Target, a TonB C-terminal domain-containing protein from a Nitrospirota bacterium: MAYKSIALFTATIFISLSMITYSPAMADEEKEEHKSAGTLFFEAFQEQDEKAMKELIKTRANDFPPEVIEMVRYAMNPDVAPEEAKYIFSVAGLIAKMFGDETGDQRLLQAVSVNYGNFLKSRDTSILQPEVVDKTKKEITDLGTGNWRVNVFKMGPDGGLIVEIDVRESSGASSFETPKINLKESRKVVQIVKANLPKVKKGKITWSSMGVGLKTVFIE

Starting minibinder, 68 residues: MENKEEIKKILKKKAKELVKLFDKAIDEFFKLLKSNGSSKSAIILMSLIIKFYPGMRKFYRKVLKELS

The two are predicted to dock like this:
Amino acid sequence: MAYKSIALFTATIFISLSMITYSPAMADEEKEEHKSAGTLFFEAFQEQDEKAMKELIKTRANDFPPEVIEMVRYAMNPDVAPEEAKYIFSVAGLIAKMFGDETGDQRLLQAVSVNYGNFLKSRDTSILQPEVVDKTKKEITDLGTGNWRVNVFKMGPDGGLIVEIDVRESSGASSFETPKINLKESRKVVQIVKANLPKVKKGKITWSSMGVGLKTVFIE
Amino acid sequence: MENKEEIKKILKKKAKELVKLFDKAIDEFFKLLKSNGSSKSAIILMSLIIKFYPGMRKFYRKVLKELS
């Protein structure tokens, strides 16, 4: 919820720069007394009021770490567009930098920086080139002889590969027999991933059927 | 006759360049934060990031989509 307000600020600034000067009425009047520390910080930032920004961090210091953590959590969501996530990370980074400078506690900035590095790995298309991913998915499904479907193939928030394989029951076999994934099959899948994606340093490959976990293996 | 197509190609190229510039600005911002750069320098660079690139990039993407 709070992060849609930041995206709205971006759109408002863009409109003002591109088409018309935004009126003073752009302020959210219904939330004046209940504005979050992050909202107040951005209002001071828009006016380039560094003293107000520092004062907010000093007087409301306990409010900023939770808001920065929530901004990072939002930006790490794979459904958030990469450019929006990068924007949110930069906002979180500015708050965390000033928080560290004013309080002496650098742990928040370190956390934002580490998570930004992991975000970049999770979204790096040079590691997961579409044509290579498609080839890898096909090799995996061919190994499963038509009973496997790769439902997830992406970099996770920790920078590790996530692969989720749905195992379909054989239409001519017992409908209640649980499929098994033998060691040779799982090792071959790991080999396929490593051969096609040598830049992947770690990963988690999971087989499931009807939402029930069957097997998990790790890369590294 | 196909002046619209040429203008559309130019706008798409410019939009891609703006996205790359935005990405570079973000990377430089985090380099600054890691180097113990001053808060003042971070505020200035973030001011450029907030004011110019995310909104302009979203706007150019929408315009190019509507021109397609």

The site is mostly helical. The binder's first helix lies along target Lys86, Phe89, Ser90 and Tyr116, while its second covers target Phe45, Tyr87, Val91 and Leu94. All structures and binding outcomes here are computed, and none is measured.

## Variant 1

F29L + R61Y changes binder Phe29, which rests on target Ser90 and Leu94, and Arg61, which has no stable contact. Introducing them brings a large decline in predicted binding. No reliable pose emerges. Leucine may underfill the ring's space, though either substitution could be responsible.

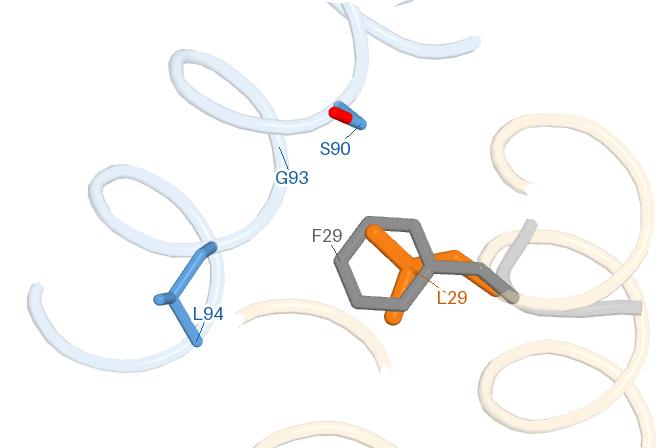
F29L overlaid on the earlier pose, with the old side chain gray, the new one orange, and target Ser90, Gly93 and Leu94 blue. These views use one predicted model apiece and draw its polar contacts as dashes; the discussion ignores those that don't recur across predictions.

## Variant 2

I26V + F30W + L33R alters first-helix residues touching target Lys86, Phe89, Lys97 and Tyr116, among others. This variant performs far worse in prediction than the current lead, still the starting design. Its placement is uncertain; one suspect is a new positive charge beside target Lys97.

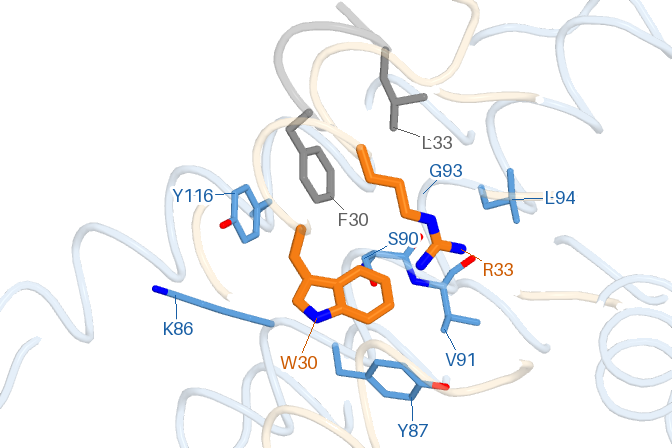
F30W + L33R overlaid on the earlier pose, near target Ser90, Gly93 and Tyr116.

## Variant 3

F22I + K51F replaces binder Phe22, against target Glu83 and Tyr87, and binder Lys51, which grazes target Gln48. The computed effect on binding is unfavorable. The complex is unresolved, perhaps because isoleucine lacks the ring's broad packing face.

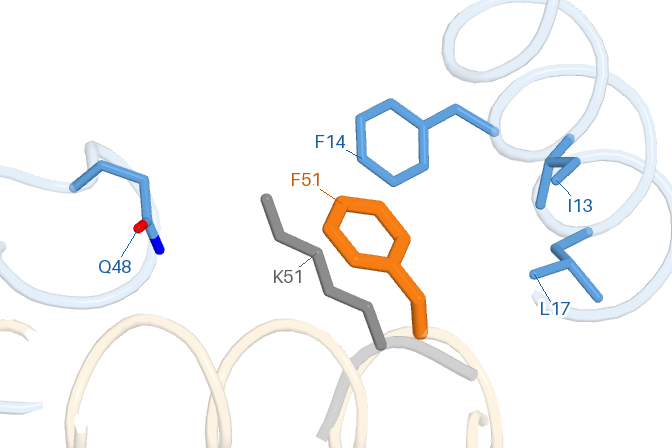
K51F with target Ile13, Phe14, Leu17 and Gln48.

## Variant 4

K16R + I50T changes binder Lys16, which has no steady partner, and Ile50, which meets target Phe42, Phe45 and Tyr87. The complex is predicted to form much more readily, and this becomes the current lead.

Binder Thr50 gives up target Phe42, keeps the other packing and hydrogen-bonds to target Tyr87. Binder Val19 now reaches target Glu83, while binder Arg16 stays unengaged. Pairing the threonine and tyrosine hydroxyls plausibly helps, although neither substitution is tested alone.

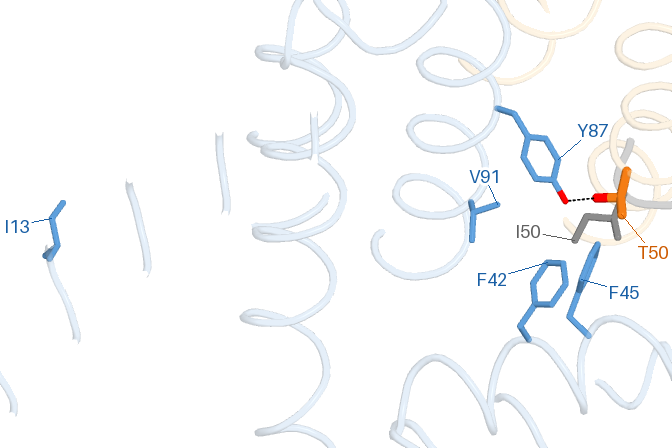
I50T with target Phe42, Phe45 and Tyr87.

## Variant 5

K14Q + I49V involves binder Lys14, outside the interface, and Ile49, against target Tyr87. The result is a steep drop in predicted binding, with no dependable pose. Valine may loosen the packing, but the contacts establish no cause.

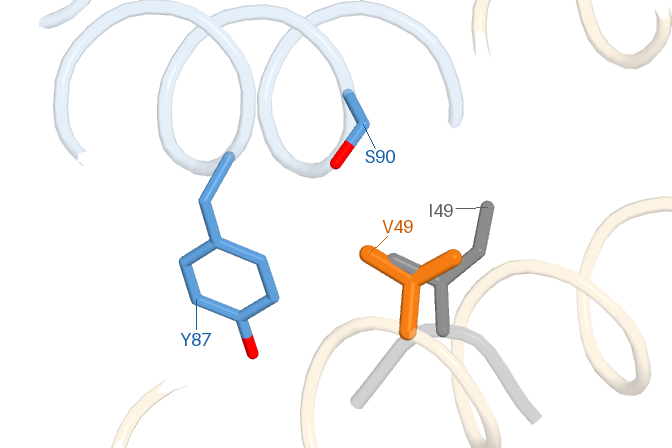
I49V overlaid on the earlier pose, near target Tyr87 and Ser90.

## Variant 6

F30W + S47L replaces binder Phe30, seated among target Phe89, Ser90, Val112 and Tyr116, and binder Ser47, which touches target Phe45 and hydrogen-bonds to Gln48. Modelled binding is on par with the current lead, which stays.

The tryptophan hydrogen-bonds to target Ser90, and the leucine packs without serine's bond. Binder Ile26 and Asp27 lose target Tyr116, so gains and losses may cancel.

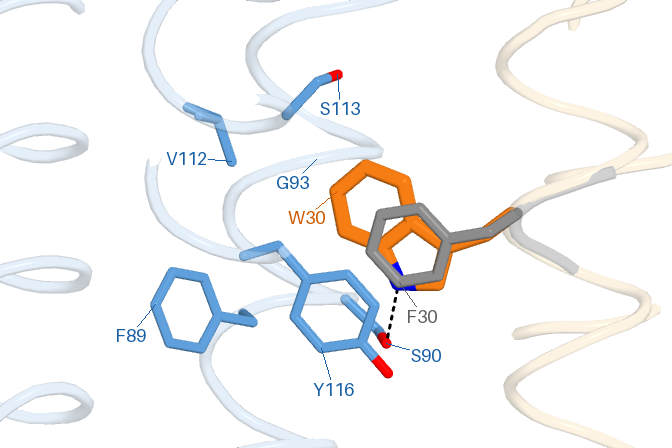
F30W in the new pose, old binder overlaid, with target Phe89, Ser90 and Tyr116.

## Variant 7

K8E + M46F changes binder Lys8, without a lasting contact, and Met46, nestled among target Phe45, Tyr87, Ser90, Val91 and Leu94. The predicted effect is unfavorable.

The new ring reaches target Phe42 but leaves Tyr87, and binder Thr50 loses its hydrogen bond. Flexible methionine may fit this hollow better than a rigid ring.

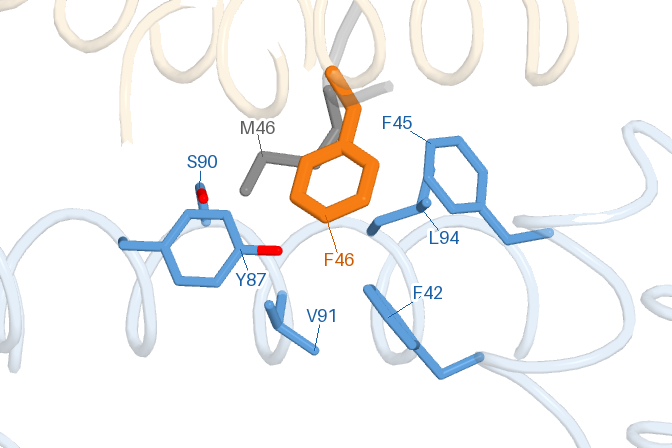
M46F in the new pose, old binder overlaid, with target Phe42, Phe45 and Tyr87.

## Variant 8

R16I + I49T alters the binder's unengaged Arg16 and its Ile49, which leans on target Tyr87. The complex is expected to form far less readily, and its geometry is uncertain. A smaller, more polar residue may cover the tyrosine poorly.

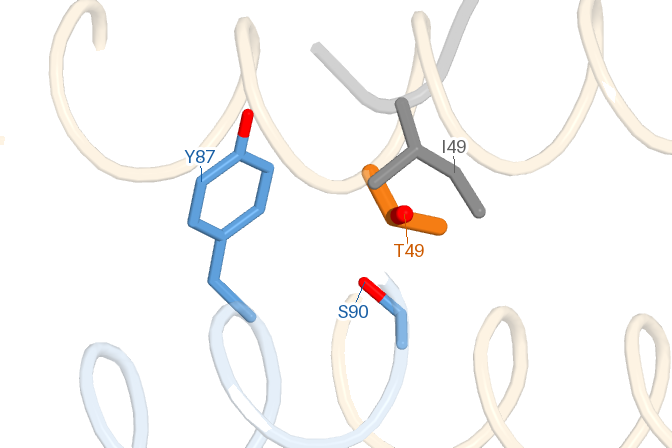
I49T overlaid on the earlier pose, near target Tyr87 and Ser90.

## Variant 9

K8E + K31E + M46F repeats variant 7 and adds a charge reversal at binder Lys31, which has no regular target partner. Together they bring a large decline in computed binding and no credible pose. K31E appears to deepen variant 7's loss, for reasons the contacts do not reveal.

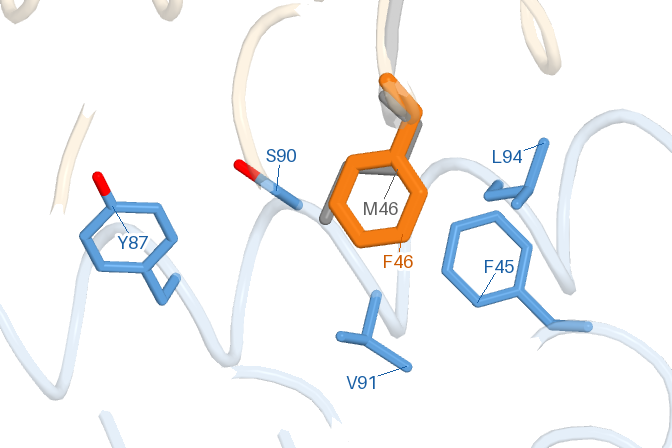
M46F with target Phe45, Tyr87 and Leu94.

## Variant 10

F30L + K40R + Y60F changes binder Phe30, beside target Phe89 and Tyr116, and binder Lys40 and Tyr60, which brush target Glu50 and Glu83 respectively. In prediction it fares far worse than the current lead. No clear arrangement appears; leucine may be too small where tryptophan was accommodated.

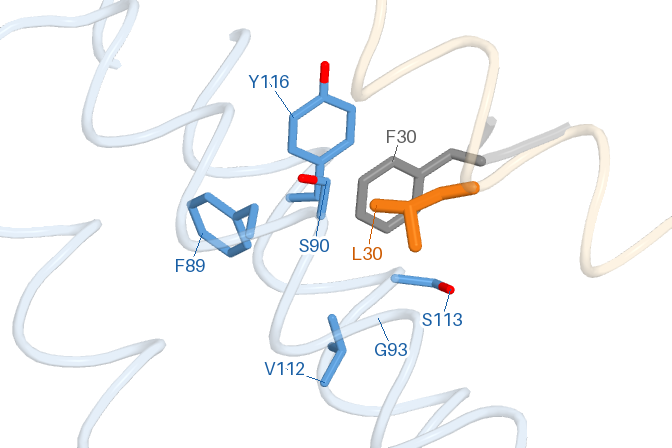
F30L overlaid on the earlier pose, near target Phe89, Val112 and Tyr116.

## Variant 11

F22V + I26V + I43M alters binder Phe22 and Ile26, around target Tyr87 and Lys86, and binder Ile43, against target Phe45, Glu50, Met53 and Met98. The modelled effect is strongly unfavorable. The binder cannot be placed reliably, possibly because too much packing changes at once.

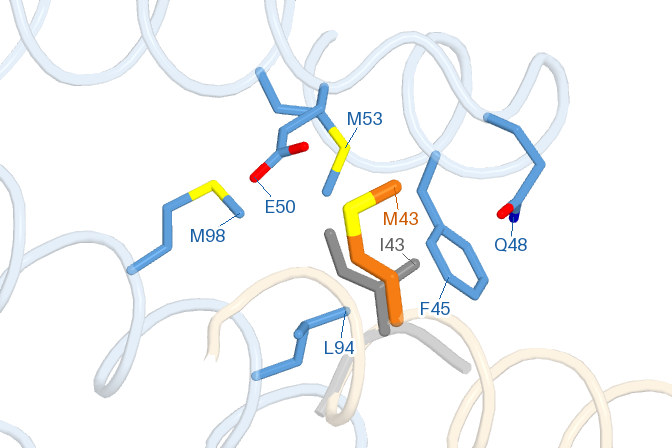
I43M with target Phe45, Glu50, Met53 and Met98.

## Variant 12

K20R + F22I pairs a swap at noncontacting binder Lys20 with removal of the ring facing target Glu83 and Tyr87. The complex is predicted to form much less readily. As in variant 3, no firm pose results, casting suspicion on the shared F22I.

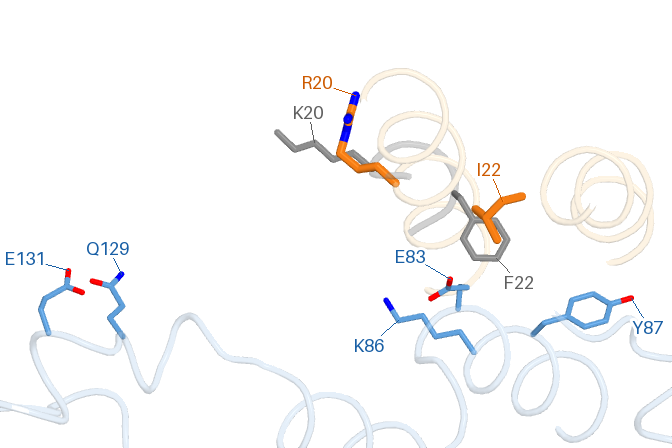
K20R + F22I with target Glu83, Lys86 and Tyr87.

## Variant 13

D23Y + I49E replaces binder Asp23, salt-bridged to target Lys86, and binder Ile49, on target Tyr87. Introducing the pair sharply lowers predicted binding and leaves the pose undetermined. Partly burying a glutamate could be costly, as could tyrosine's bulk.

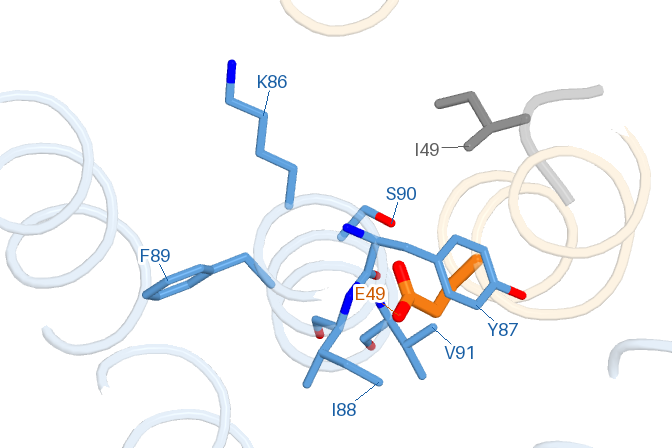
I49E overlaid on the earlier pose, near target Lys86, Tyr87 and Ser90.

## Variant 14

F22N + M46L changes binder Phe22 and Met46, which both touch target Tyr87. This variant's computed binding is far worse than the current lead's.

The binder shifts. Its Asn22 holds no stable contact, and its Leu46 keeps methionine's other partners but misses target Tyr87. Uncovering that tyrosine may explain the loss.

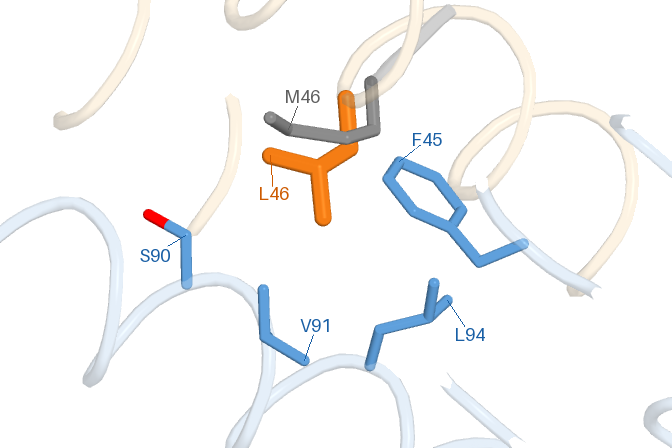
M46L in the new pose, old binder overlaid, with target Phe45, Val91 and Leu94.

## Variant 15

D23N + A42V + P54K alters binder Asp23, paired with target Lys86; binder Ala42, just reaching target Leu94; and noncontacting binder Pro54. The predicted effect is favorable, making this the current lead.

Binder Asn23 trades the salt bridge for a hydrogen bond to the same lysine. Target Lys97 gains packing from binder Val42 and a hydrogen bond from binder Asn36. Binder Lys54 finds no steady partner, but removing proline may stabilize the second helix. Any of these could contribute.

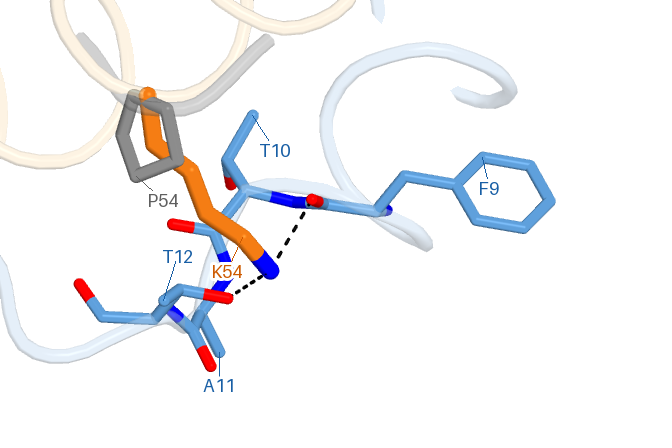
P54K in the new pose, old binder overlaid, with target Phe9, Thr10, Ala11 and Thr12.

## Variant 16

M46F + R57M revisits binder Met46, among target Phe45, Tyr87 and Leu94, alongside the binder's unengaged Arg57. The complex is expected to form far less readily, and no trustworthy pose appears. Every variant carrying M46F loses ground, suggesting the ring fits poorly.

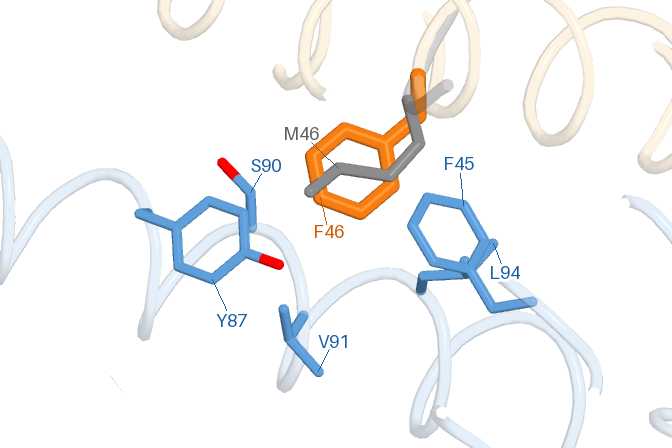
M46F with target Phe45, Tyr87, Val91 and Leu94.

## Variant 17

K12E + I26V + I49V changes binder Lys12, off the interface; binder Ile26, on target Lys86 and Tyr116; and binder Ile49, on target Tyr87. They produce essentially no shift in predicted binding and are not carried forward.

The pose moves, with the valines retaining target Lys86 and Tyr87 but not Tyr116. Both valine substitutions appeared in earlier losses, so their cost, if any, seems to depend on context.

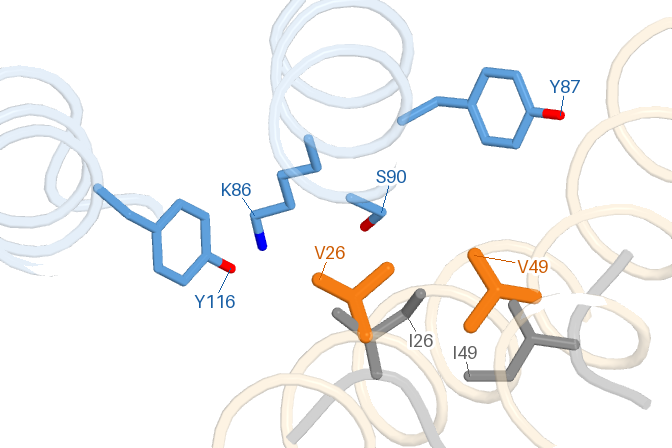
I26V + I49V with target Lys86, Tyr87 and Tyr116.

## Variant 18

F29Y + F30I + T50I replaces the binder rings flanking target Ser90 and the threonine bonded to target Tyr87. The variant performs far worse in prediction than the current lead, with no settled pose. Losing the threonine hydroxyl or the ring at position 30 could matter, as could the added polarity at 29.

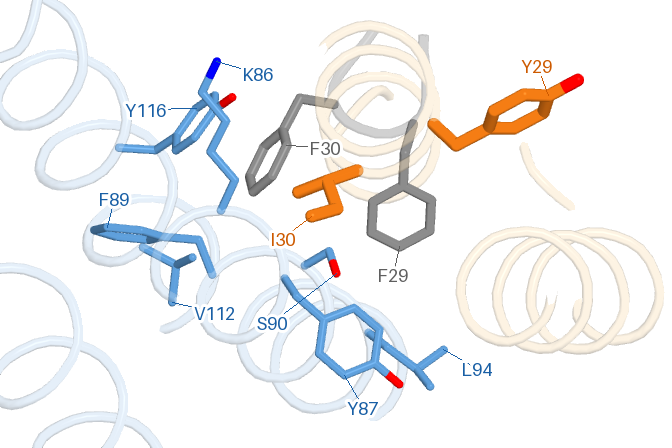
F29Y + F30I overlaid on the earlier pose, near target Phe89, Ser90, Leu94 and Tyr116.

## Final design and site preferences

The best design is variant 15, carrying K16R + D23N + A42V + I50T + P54K and predicted to bind far better than the start: MENKEEIKKILKKKARELVKLFNKAIDEFFKLLKSNGSSKSVIILMSLITKFYKGMRKFYRKVLKELS

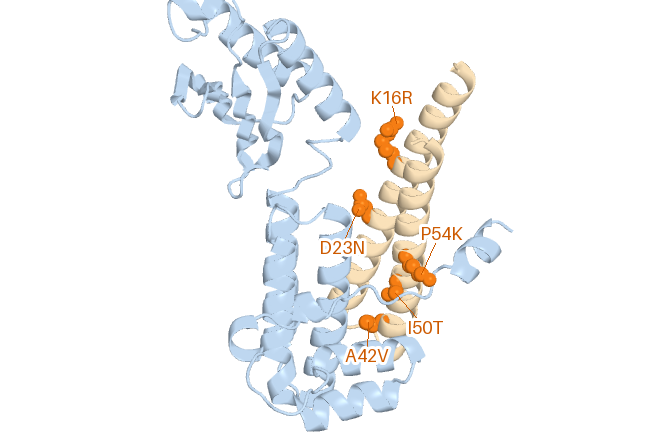
The final complex, with the target pale blue, the binder pale orange and side chains that differ from the start as orange spheres.

The predictions favor a hydrophobic binder face built on Phe22, Phe29, a large aromatic at 30 and flexible Met46, supported by Leu33 and Ile43. Binder positions 26 and 49 suit branched aliphatic residues, with isoleucine the safer choice. Target Tyr87 looks central, surrounded by binder Phe22, Met46, Ile49 and Tyr53 and hydrogen-bonded by the small hydroxyl-bearing Thr50.

At the rim, the favored design offers neutral hydrogen-bonding groups: binder Asn23, Asn36, Ser39 and Ser47 meet target Lys86, Lys97, Asp101 and Gln48 respectively. Binder Val42 adds packing against Lys97 of the target.

The predictions disfavor variants that remove the binder's rings at 22, 29 or 30, put phenylalanine at 46, or bring charge to 33 or polarity to 49. Because substitutions always came in groups, these preferences are inferences, best supported where they recur, at positions 22, 30 and 46.